Designing an antibody against ribosomal protein bL12

The binder covers a surface of helices, strands and connecting loops, where charged side chains mingle with hydrophobic ones. This surface belongs to the large ribosomal subunit protein bL12 of Wigglesworthia glossinidia brevipalpis, and the binder is an antibody Fv. All structures and binding effects here are computed, and none is measured.

Target: MSINKQQILDAVSEMSVLEISELVSMMEKKFGVSSINNNNINVNKVDESVEEKSEFDVLLLEIGKNKISVIKSVRSALSLGLKESKDLIESELPITLKTGLNKKDAESLKKEIETSGARIELK

Starting binder: VH: EVQLVESGGGLVQPGGSLRLSCVASGFTFSSYNMNWVRQAPGKGLEWLSYINDDGSYKYYADSVKGRFTISRDNAKNSMYLQMNSLRAEDTAVYYCVRRGRPPSGGSSPKLQVSWGQGTLVTVSS VL: DIVMTQSPLSLPVTPGEPASISCRSSQSFSENQVIRIDWYLQKPGQSPQLLIYLVSKRASGVPDRFSGSGSGTDFTLKISRVEAEDVGVYYCMQSNPARTFGQGTRLEIK

Predicted structure:
């Protein structure tokens, strides 16, 4: 006898919050997963996380129309001196700015630099 | 001291395929972007493709996009060009080119460009 | 892609005299940008070699008789005193960031 998804949903919907919490704990033990359900109830996240990168490289592909703005942004974002920042943007493109960043930090760095008119790609 | 040696050229029919190799020595291969450039007999230079140091970024000229694939194997100090759906106009000497600056901590290192001797690809029916 | 157009296509020069080669881009580059223009020399029977990069910087080992300049759409390579060893085909190239060559200028000793 198989139980379909709707039958499971119906049974769960009759449970109290405490009973659901206990069921989640039992499922975590049975399947060997961590308890992050309260923070990550989104079923779509499980499908997306299978192939999602956890580390990103931040590549500077184009300087754009205003190199002084790019120098200022790179100097601030990477805590570099003026000479170092100028030498960096004069390097052969593409330029690797940072490696091994998590998604949040990589996107933050991209946003910060792109305000200067430069073009960044995350790889 | 820096050496780039191309191989894999030869005669091929239109619609055929070839795979070019470039073996590098005399520098830290994994620290440099690499390029393919060709020169048809009696003609000028044409930039075809480049690949960054770890191979995560690749770029192709419109004339070869979709037909040619650049790749590298840093463990073997090698770069490759897979050429598919070859045409008569692809007949050329193909050069492996290192173009880039050495890693720098605060100096202003000069751009360095090294060229291989080239390998001839002839596409004729 | 940015088109680079060289002139003249053929340049006969008497040894010891100056030479000037022009390269015009289809897109304007201003001083507010990092302008990435290279000059290469291909001597007869050889692979090309870098002379100038970033418009005006000489590569290692390149004599100071070679100089580069320009902005906007117009870029120039100058040789103050042509020597016999300077014979070959000169190419400009832009790399912002796609790389495109000019069609070449053949320098010959007359």
């Amino acid at each position: 006898m198989s139980i379909n998804k709707q039958q499971i949903l119906d049974a769960v919907s009759e449970m109290s919050v405490l009973e659901i919490s206990e069921l989640v704990s039992m499922m975590e033990k049975k399947f060997g997963v961590s308890s992050i359900n309260n923070n990550n109830i989104n079923v779509n996240k499980v499908d997306e996380s299978v192939e999602e990168k956890s580390e990103f490289d931040v590549l500077l592909l184009e300087i754009g129309k205003n190199k002084i703005s790019v120098i200022k942004s790179v100097r601030s974002a990477l805590s570099l001196g003026l000479k170092e920042s100028k030498d960096l943007i004069e390097s052969e493109l593409p330029i690797t700015l940072k490696t091994g960043l998590n998604k949040k930090d990589a996107e933050s760095l991209k946003k910060e630099i792109e305000t200067s008119g430069a073009r960044i790609e995350l790889k | 001291e820096v050496q780039l040696v191309e191989s894999g050229g030869g005669l091929v029919q239109p619609g055929g395929s070839l795979r070019l190799s470039c073996v590098a020595s005399g520098f830290t291969f994994s620290s440099y972007n690499m390029n393919w450039v060709r020169q048809a007999p009696g003609k000028g230079l044409e930039w075809l493709s480049y690949i960054n140091d770890d191979g995560s970024y690749k770029y192709y000229a419109d004339s070869v996009k979709g037909r040619f694939t650049i790749s590298r194997d840093n463990a073997k100090n090698s770069m490759y060009l897979q050429m598919n759906s070859l045409r008569a106009e692809d007949t050329a000497v193909y050069y492996c080119v290192r173009r880039g600056r050495p890693p720098s901590g605060g100096s202003s290192p000069k751009l360095q460009v090294s060229w291989g001797q080239g390998t001839l690809v002839t596409v004729s029916s | 892609d940015i088109v680079m157009t060289q002139s003249p296509l053929s340049l006969p020069v008497t040894p010891g005299e100056p030479a000037s080669i022009s390269c015009r881009s289809s897109q304007s580059f201003s001083e507010n940008q990092v302008i990435r223009i290279d000059w290469y020399l291909q001597k007869p029977g050889q692979s090309p070699q870098l002379l100038i990069y970033l418009v005006s910087k000489r590569a290692s080992g390149v004599p100071d008789r070679f100089s580069g300049s320009g902005s906007g759409t117009d870029f120039t390579l100058k040789i103050s005193r042509v020597e016999a060893e300077d014979v070959g085909v000169y190419y400009c190239m832009q790399s912002n960031p796609a790389r495109t060559f000019g069609q070449g200028t053949r320098l010959e000793i007359k």

H: and L: mark the heavy and light chains, each numbered sequentially, and unprefixed residues belong to the target. Each design is built on and compared with the incumbent, the best so far, beginning with the starting binder.

Design 1. In CDR-L3, L:P97 rests against E62 and L93. What follows from P to Y at position L:97?

Prediction: The design scores level with the incumbent, which stays. The tyrosine gives up that packing and only grazes K65, while H:R101 leaves E90. The proline's contacts seem dispensable.

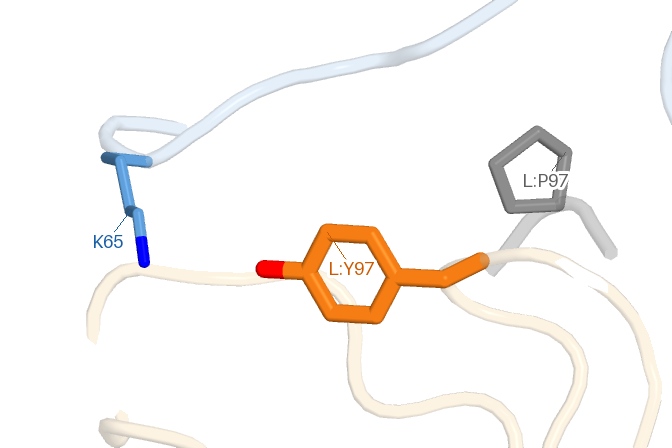
P to Y at L:97 near K65, with the old binder overlaid on the new pose, the old side chain gray, the new one orange and target residues blue. In every panel, a dashed line is a polar contact in that particular model; the text counts only contacts that most of the models share.

Design 2. The backbone of L:E31, in CDR-L1, hydrogen-bonds to K67. How does E to Y at position L:31 fare?

Prediction: It scores far below the incumbent. The backbone now bonds to K65, and both the H:S108 hydrogen bond to K83 and the L:K57 salt bridge to E90 disappear. A bulky, neutral ring may suit this lysine-rich stretch less well than an acid.

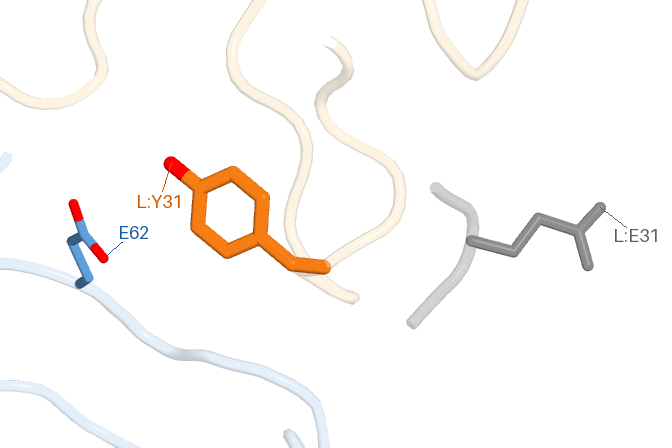
E to Y at L:31 with E62, the old binder overlaid on the new pose.

Design 3. L:S30 has no steady target contact, and L:N32 bonds backbone to backbone with K67. What about S to P at position L:30 with N to D at position L:32?

Prediction: The pair underperforms badly in silico. The K67 bond survives and the proline makes no steady contact, so the contacts offer no explanation. Proline might constrain the loop unfavorably.

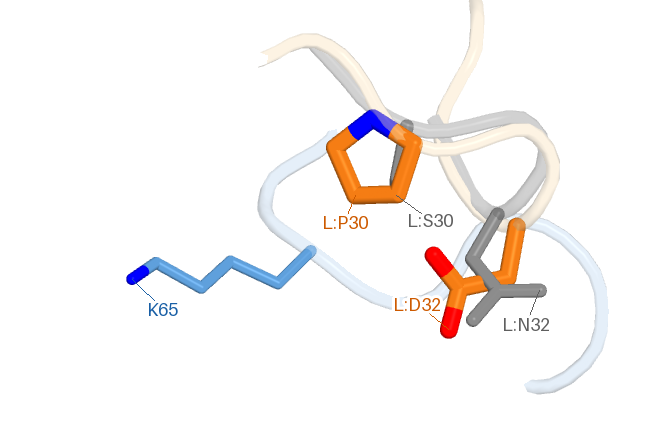
S to P at L:30 and N to D at L:32, with K65.

Design 4. H:R99 in CDR-H3 packs and forms a salt bridge with E92, while L:L54 in CDR-L2 brushes E90. What comes of R to N at position H:99 with L to P at position L:54?

Prediction: A large drop in affinity is expected, and no reliable pose emerges. Asparagine cannot supply a salt bridge and proline may distort its loop, so either could be responsible.

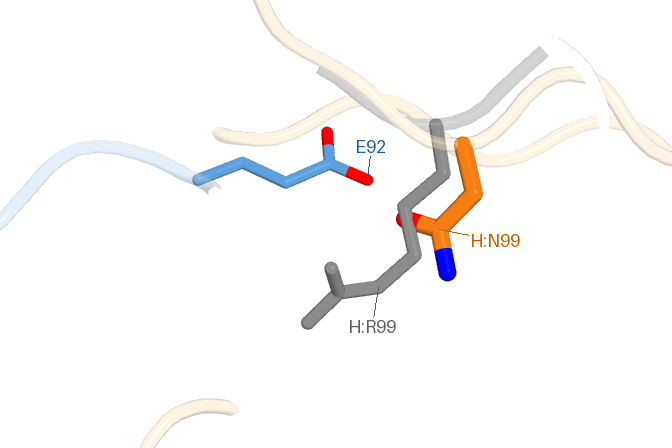
R to N at H:99, with E92.

Design 5. H:N33 in CDR-H1 lightly touches E92, L93 and P94, and H:R99 pairs with E92. How does N to F at position H:33 fare with R to Q at position H:99?

Prediction: This design falls far below the incumbent's score, and the pose shifts. The phenylalanine lies against L59 and P94, and the glutamine and H:L111 against E92, but the salt bridge goes, along with heavy-chain contacts to K83, E90 and K123. The new packing apparently cannot compensate.

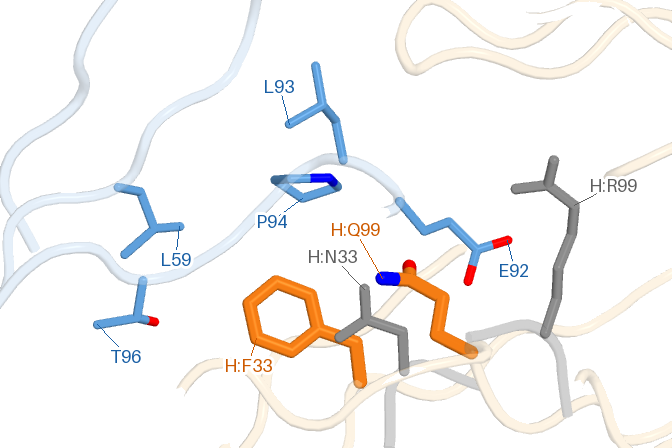
N to F at H:33 and R to Q at H:99, with L59, E92, L93, P94 and T96.

Design 6. H:Y32 has no steady target contact, and H:Y50 in CDR-H2 sits against P94. What follows from Y to F at position H:32 with Y to L at position H:50?

Prediction: The pair outperforms the incumbent in silico and replaces it. Leucine keeps the P94 contact, and phenylalanine stays off the target. A compact hydrophobic side chain may suit the proline ring, but the contacts single out neither mutation.

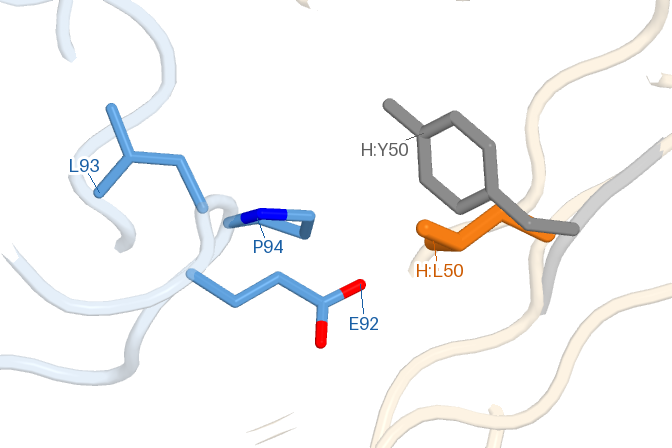
Y to L at H:50, with E92, L93 and P94.

Design 7. L:V34 nestles among I63, K67, I89 and E90, and L:L54 now leans on E90. What about V to A at position L:34 with L to F at position L:54?

Prediction: These mutations are expected to reduce affinity sharply. Phenylalanine keeps its E90 contact, but alanine reaches only I63 and K67. The L:E31 bond to K67 and H:R101 packing on S91 also go. Alanine probably underfills this partly hydrophobic patch.

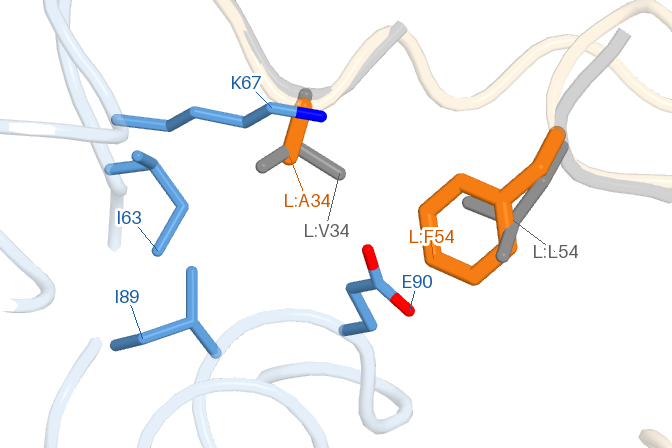
V to A at L:34 and L to F at L:54, with I63, K67, I89 and E90.

Design 8. H:G100 grazes E92, while L:R99 in CDR-L3 forms a salt bridge with E92 and bonds to the L93 backbone. What comes of G to D at position H:100 with R to N at position L:99?

Prediction: The design scores below the incumbent. Asparagine loses the arginine's interactions, although H:R101 gains a bond to the D87 backbone. Removing a positive charge and adding a negative one near E92 could both hurt.

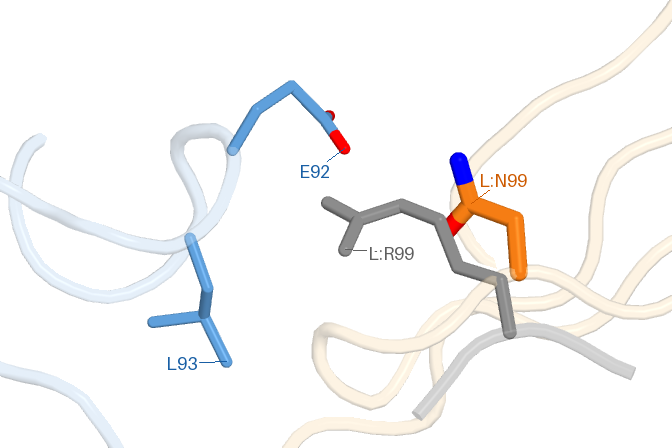
R to N at L:99, with E92 and L93.

Design 9. H:D53 in CDR-H2 just reaches T96, and L:P97 rests on E62. How does D to G at position H:53 fare with P to S at position L:97?

Prediction: The pair is expected to enhance affinity and becomes the incumbent. Glycine has no steady contact, serine only brushes E62, and L:L54 stops packing against E90. These losses do not explain the gain, though shedding an acid near a surface with many acids may help.

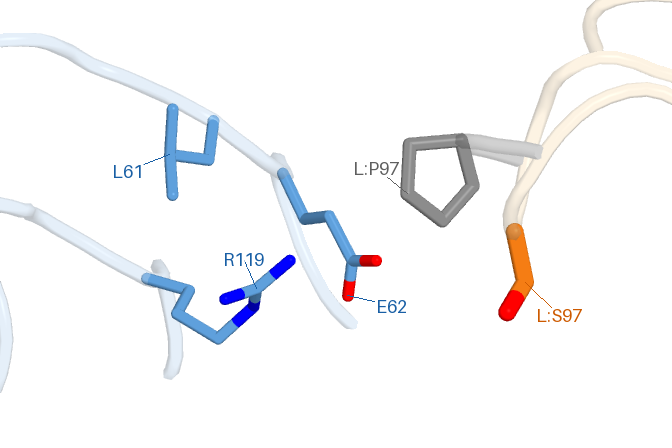
P to S at L:97, with L61, E62 and R119.

Design 10. H:N52 skims L59 and P94, while L:R36 bonds to the I89 and S91 backbones and lies against L93. What about N to G at position H:52 with R to K at position L:36?

Prediction: In silico, it underperforms by a wide margin. Lysine keeps the backbone bonds but trades L93 for E90, which L:L54 also regains. Glycine loses contact, and H:Y57 parts from L59, E121 and K123. A loosened CDR-H2 may matter as much as the arginine's loss.

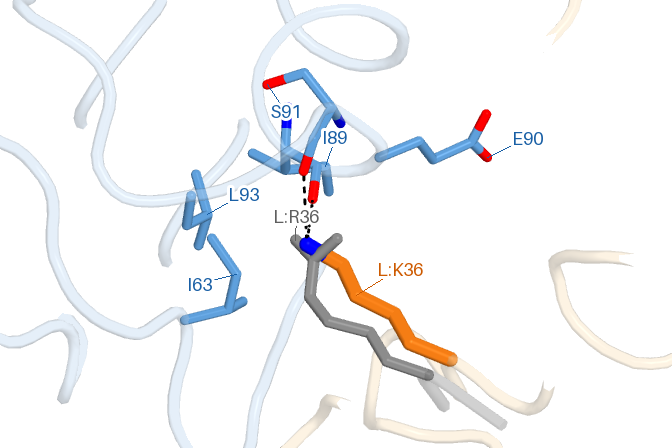
R to K at L:36, with I63, I89, E90, S91 and L93.

Design 11. L:N32 meets K67 backbone to backbone. What follows from N to Q at position L:32?

Prediction: Affinity is expected to stay about the same, and the incumbent remains. The bond persists, presumably because it needs no side-chain atoms.

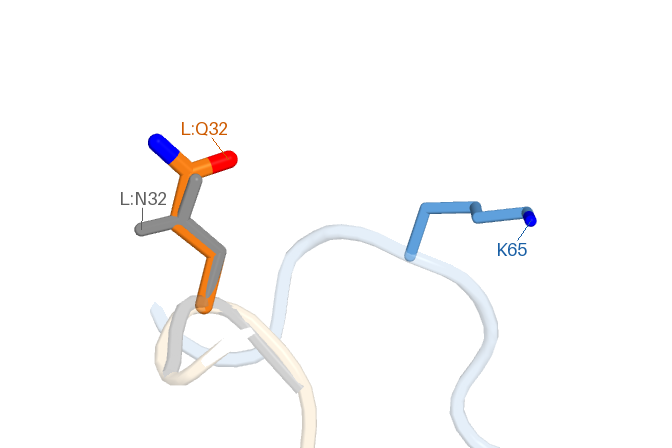
N to Q at L:32 with K65, the old binder overlaid on the new pose.

Design 12. H:L50 rests on P94, and H:R101 in CDR-H3 on S91. What comes of L to A at position H:50 with R to K at position H:101?

Prediction: The incumbent scores above this design. Alanine no longer reaches P94, and lysine only skims D87 and E90. H:N33 loses its bond to the P94 backbone, and H:Y57 leaves K123. Too little bulk beside P94 is a plausible cause.

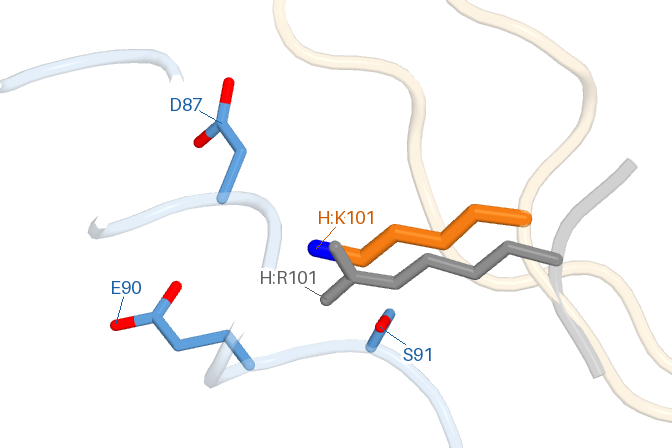
R to K at H:101, with D87, E90 and S91.

Design 13. H:G100 brushes E92, and L:R36 engages I89, S91 and L93. How does G to R at position H:100 fare with R to T at position L:36?

Prediction: It scores far below the incumbent. The new arginine hardly meets E92, and threonine has no steady contact, probably being too short. Contacts from H:S108 to D87, L:E31 to K67 and L:V34 to I89 vanish too.

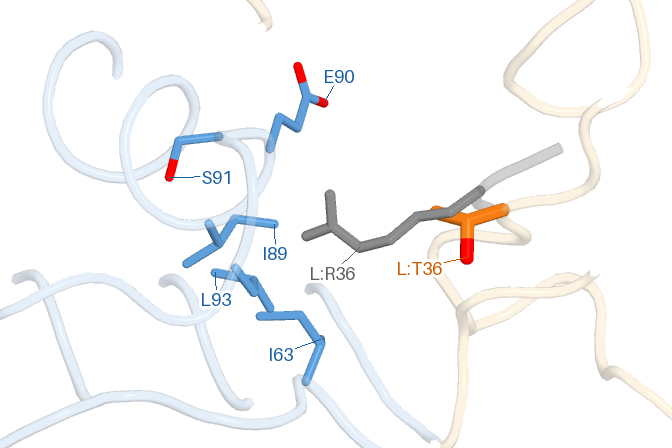
R to T at L:36, with I63, I89, E90, S91 and L93.

Design 14. L:V34 sits among I63, K67, I89 and E90, beside L:R36 with its bonds to the target backbone. What about V to A at position L:34 with R to H at position L:36?

Prediction: Expected affinity falls steeply, and the complex cannot be placed with confidence. Shortening both side chains may strip CDR-L1 of its grip.

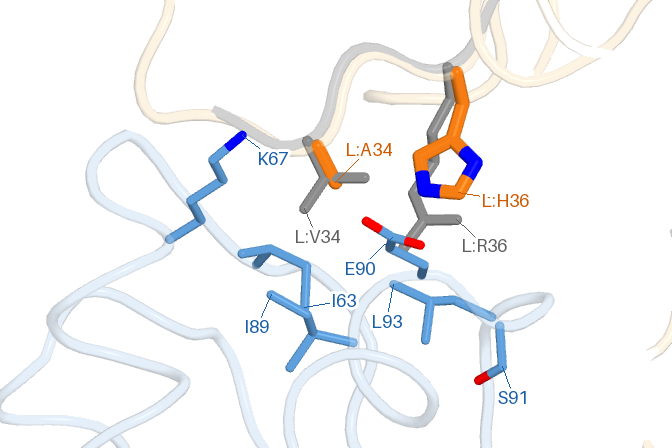
V to A at L:34 and R to H at L:36, overlaid on the earlier design's pose, with I63, K67, I89, E90, S91 and L93.

Design 15. H:R101 lies against S91. What follows from R to N at position H:101?

Prediction: The mutation outperforms the incumbent in silico and is kept. Asparagine retains the S91 packing and adds a hydrogen bond to the E92 backbone, while H:P109 settles against D87. A short amide seems to fit this loop better than a long cation.

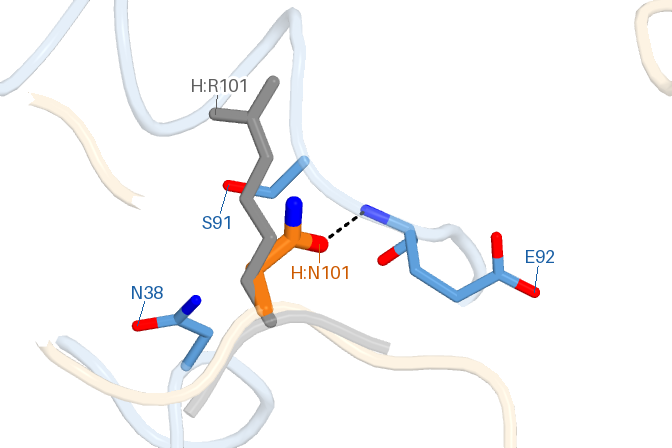
R to N at H:101 with N38, S91 and E92, the old binder overlaid on the new pose.

Design 15 is the overall best, scoring far above the start with a confidently predicted interface. It carries H:F32, H:L50, H:G53, H:N101 and L:S97.

Final binder: VH: EVQLVESGGGLVQPGGSLRLSCVASGFTFSSFNMNWVRQAPGKGLEWLSLINGDGSYKYYADSVKGRFTISRDNAKNSMYLQMNSLRAEDTAVYYCVRRGNPPSGGSSPKLQVSWGQGTLVTVSS VL: DIVMTQSPLSLPVTPGEPASISCRSSQSFSENQVIRIDWYLQKPGQSPQLLIYLVSKRASGVPDRFSGSGSGTDFTLKISRVEAEDVGVYYCMQSNSARTFGQGTRLEIK

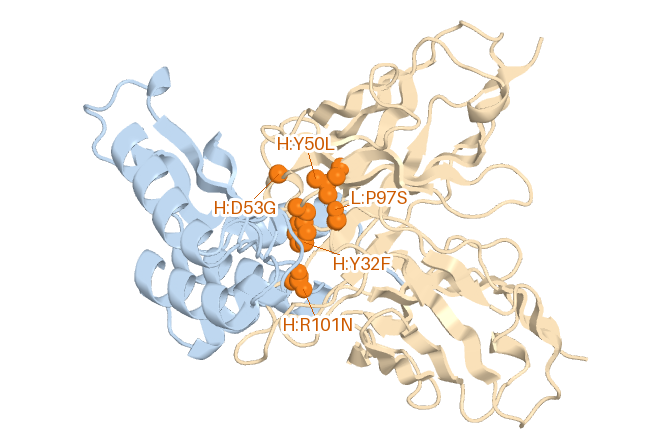
The final complex, with the target pale blue, the binder pale orange and side chains that differ from the start as orange spheres.

The predictions favor a binder that surrounds the target stretch from I89 to P94. Arginines at H:99 and L:99 pair with E92, and L:K57 with E90. Exposed target backbone takes hydrogen bonds from a long arginine at L:36 and a short asparagine at H:101. Hydrophobic packing comes from valine at L:34 against I63 and I89, leucine at H:50 against P94, and tyrosine at H:57 across L59, L61, E121 and K123. CDR-L1 holds K67 through its backbone, with glutamate preferred over tyrosine at L:31. Glutamine is tolerated at L:32, and L:97 appears permissive.

The predictions argue against neutralizing the partners of E92, replacing L:R36, or shrinking L:V34 or H:L50 to alanine. Each of those mutations comes paired with another, so its individual cost remains an inference.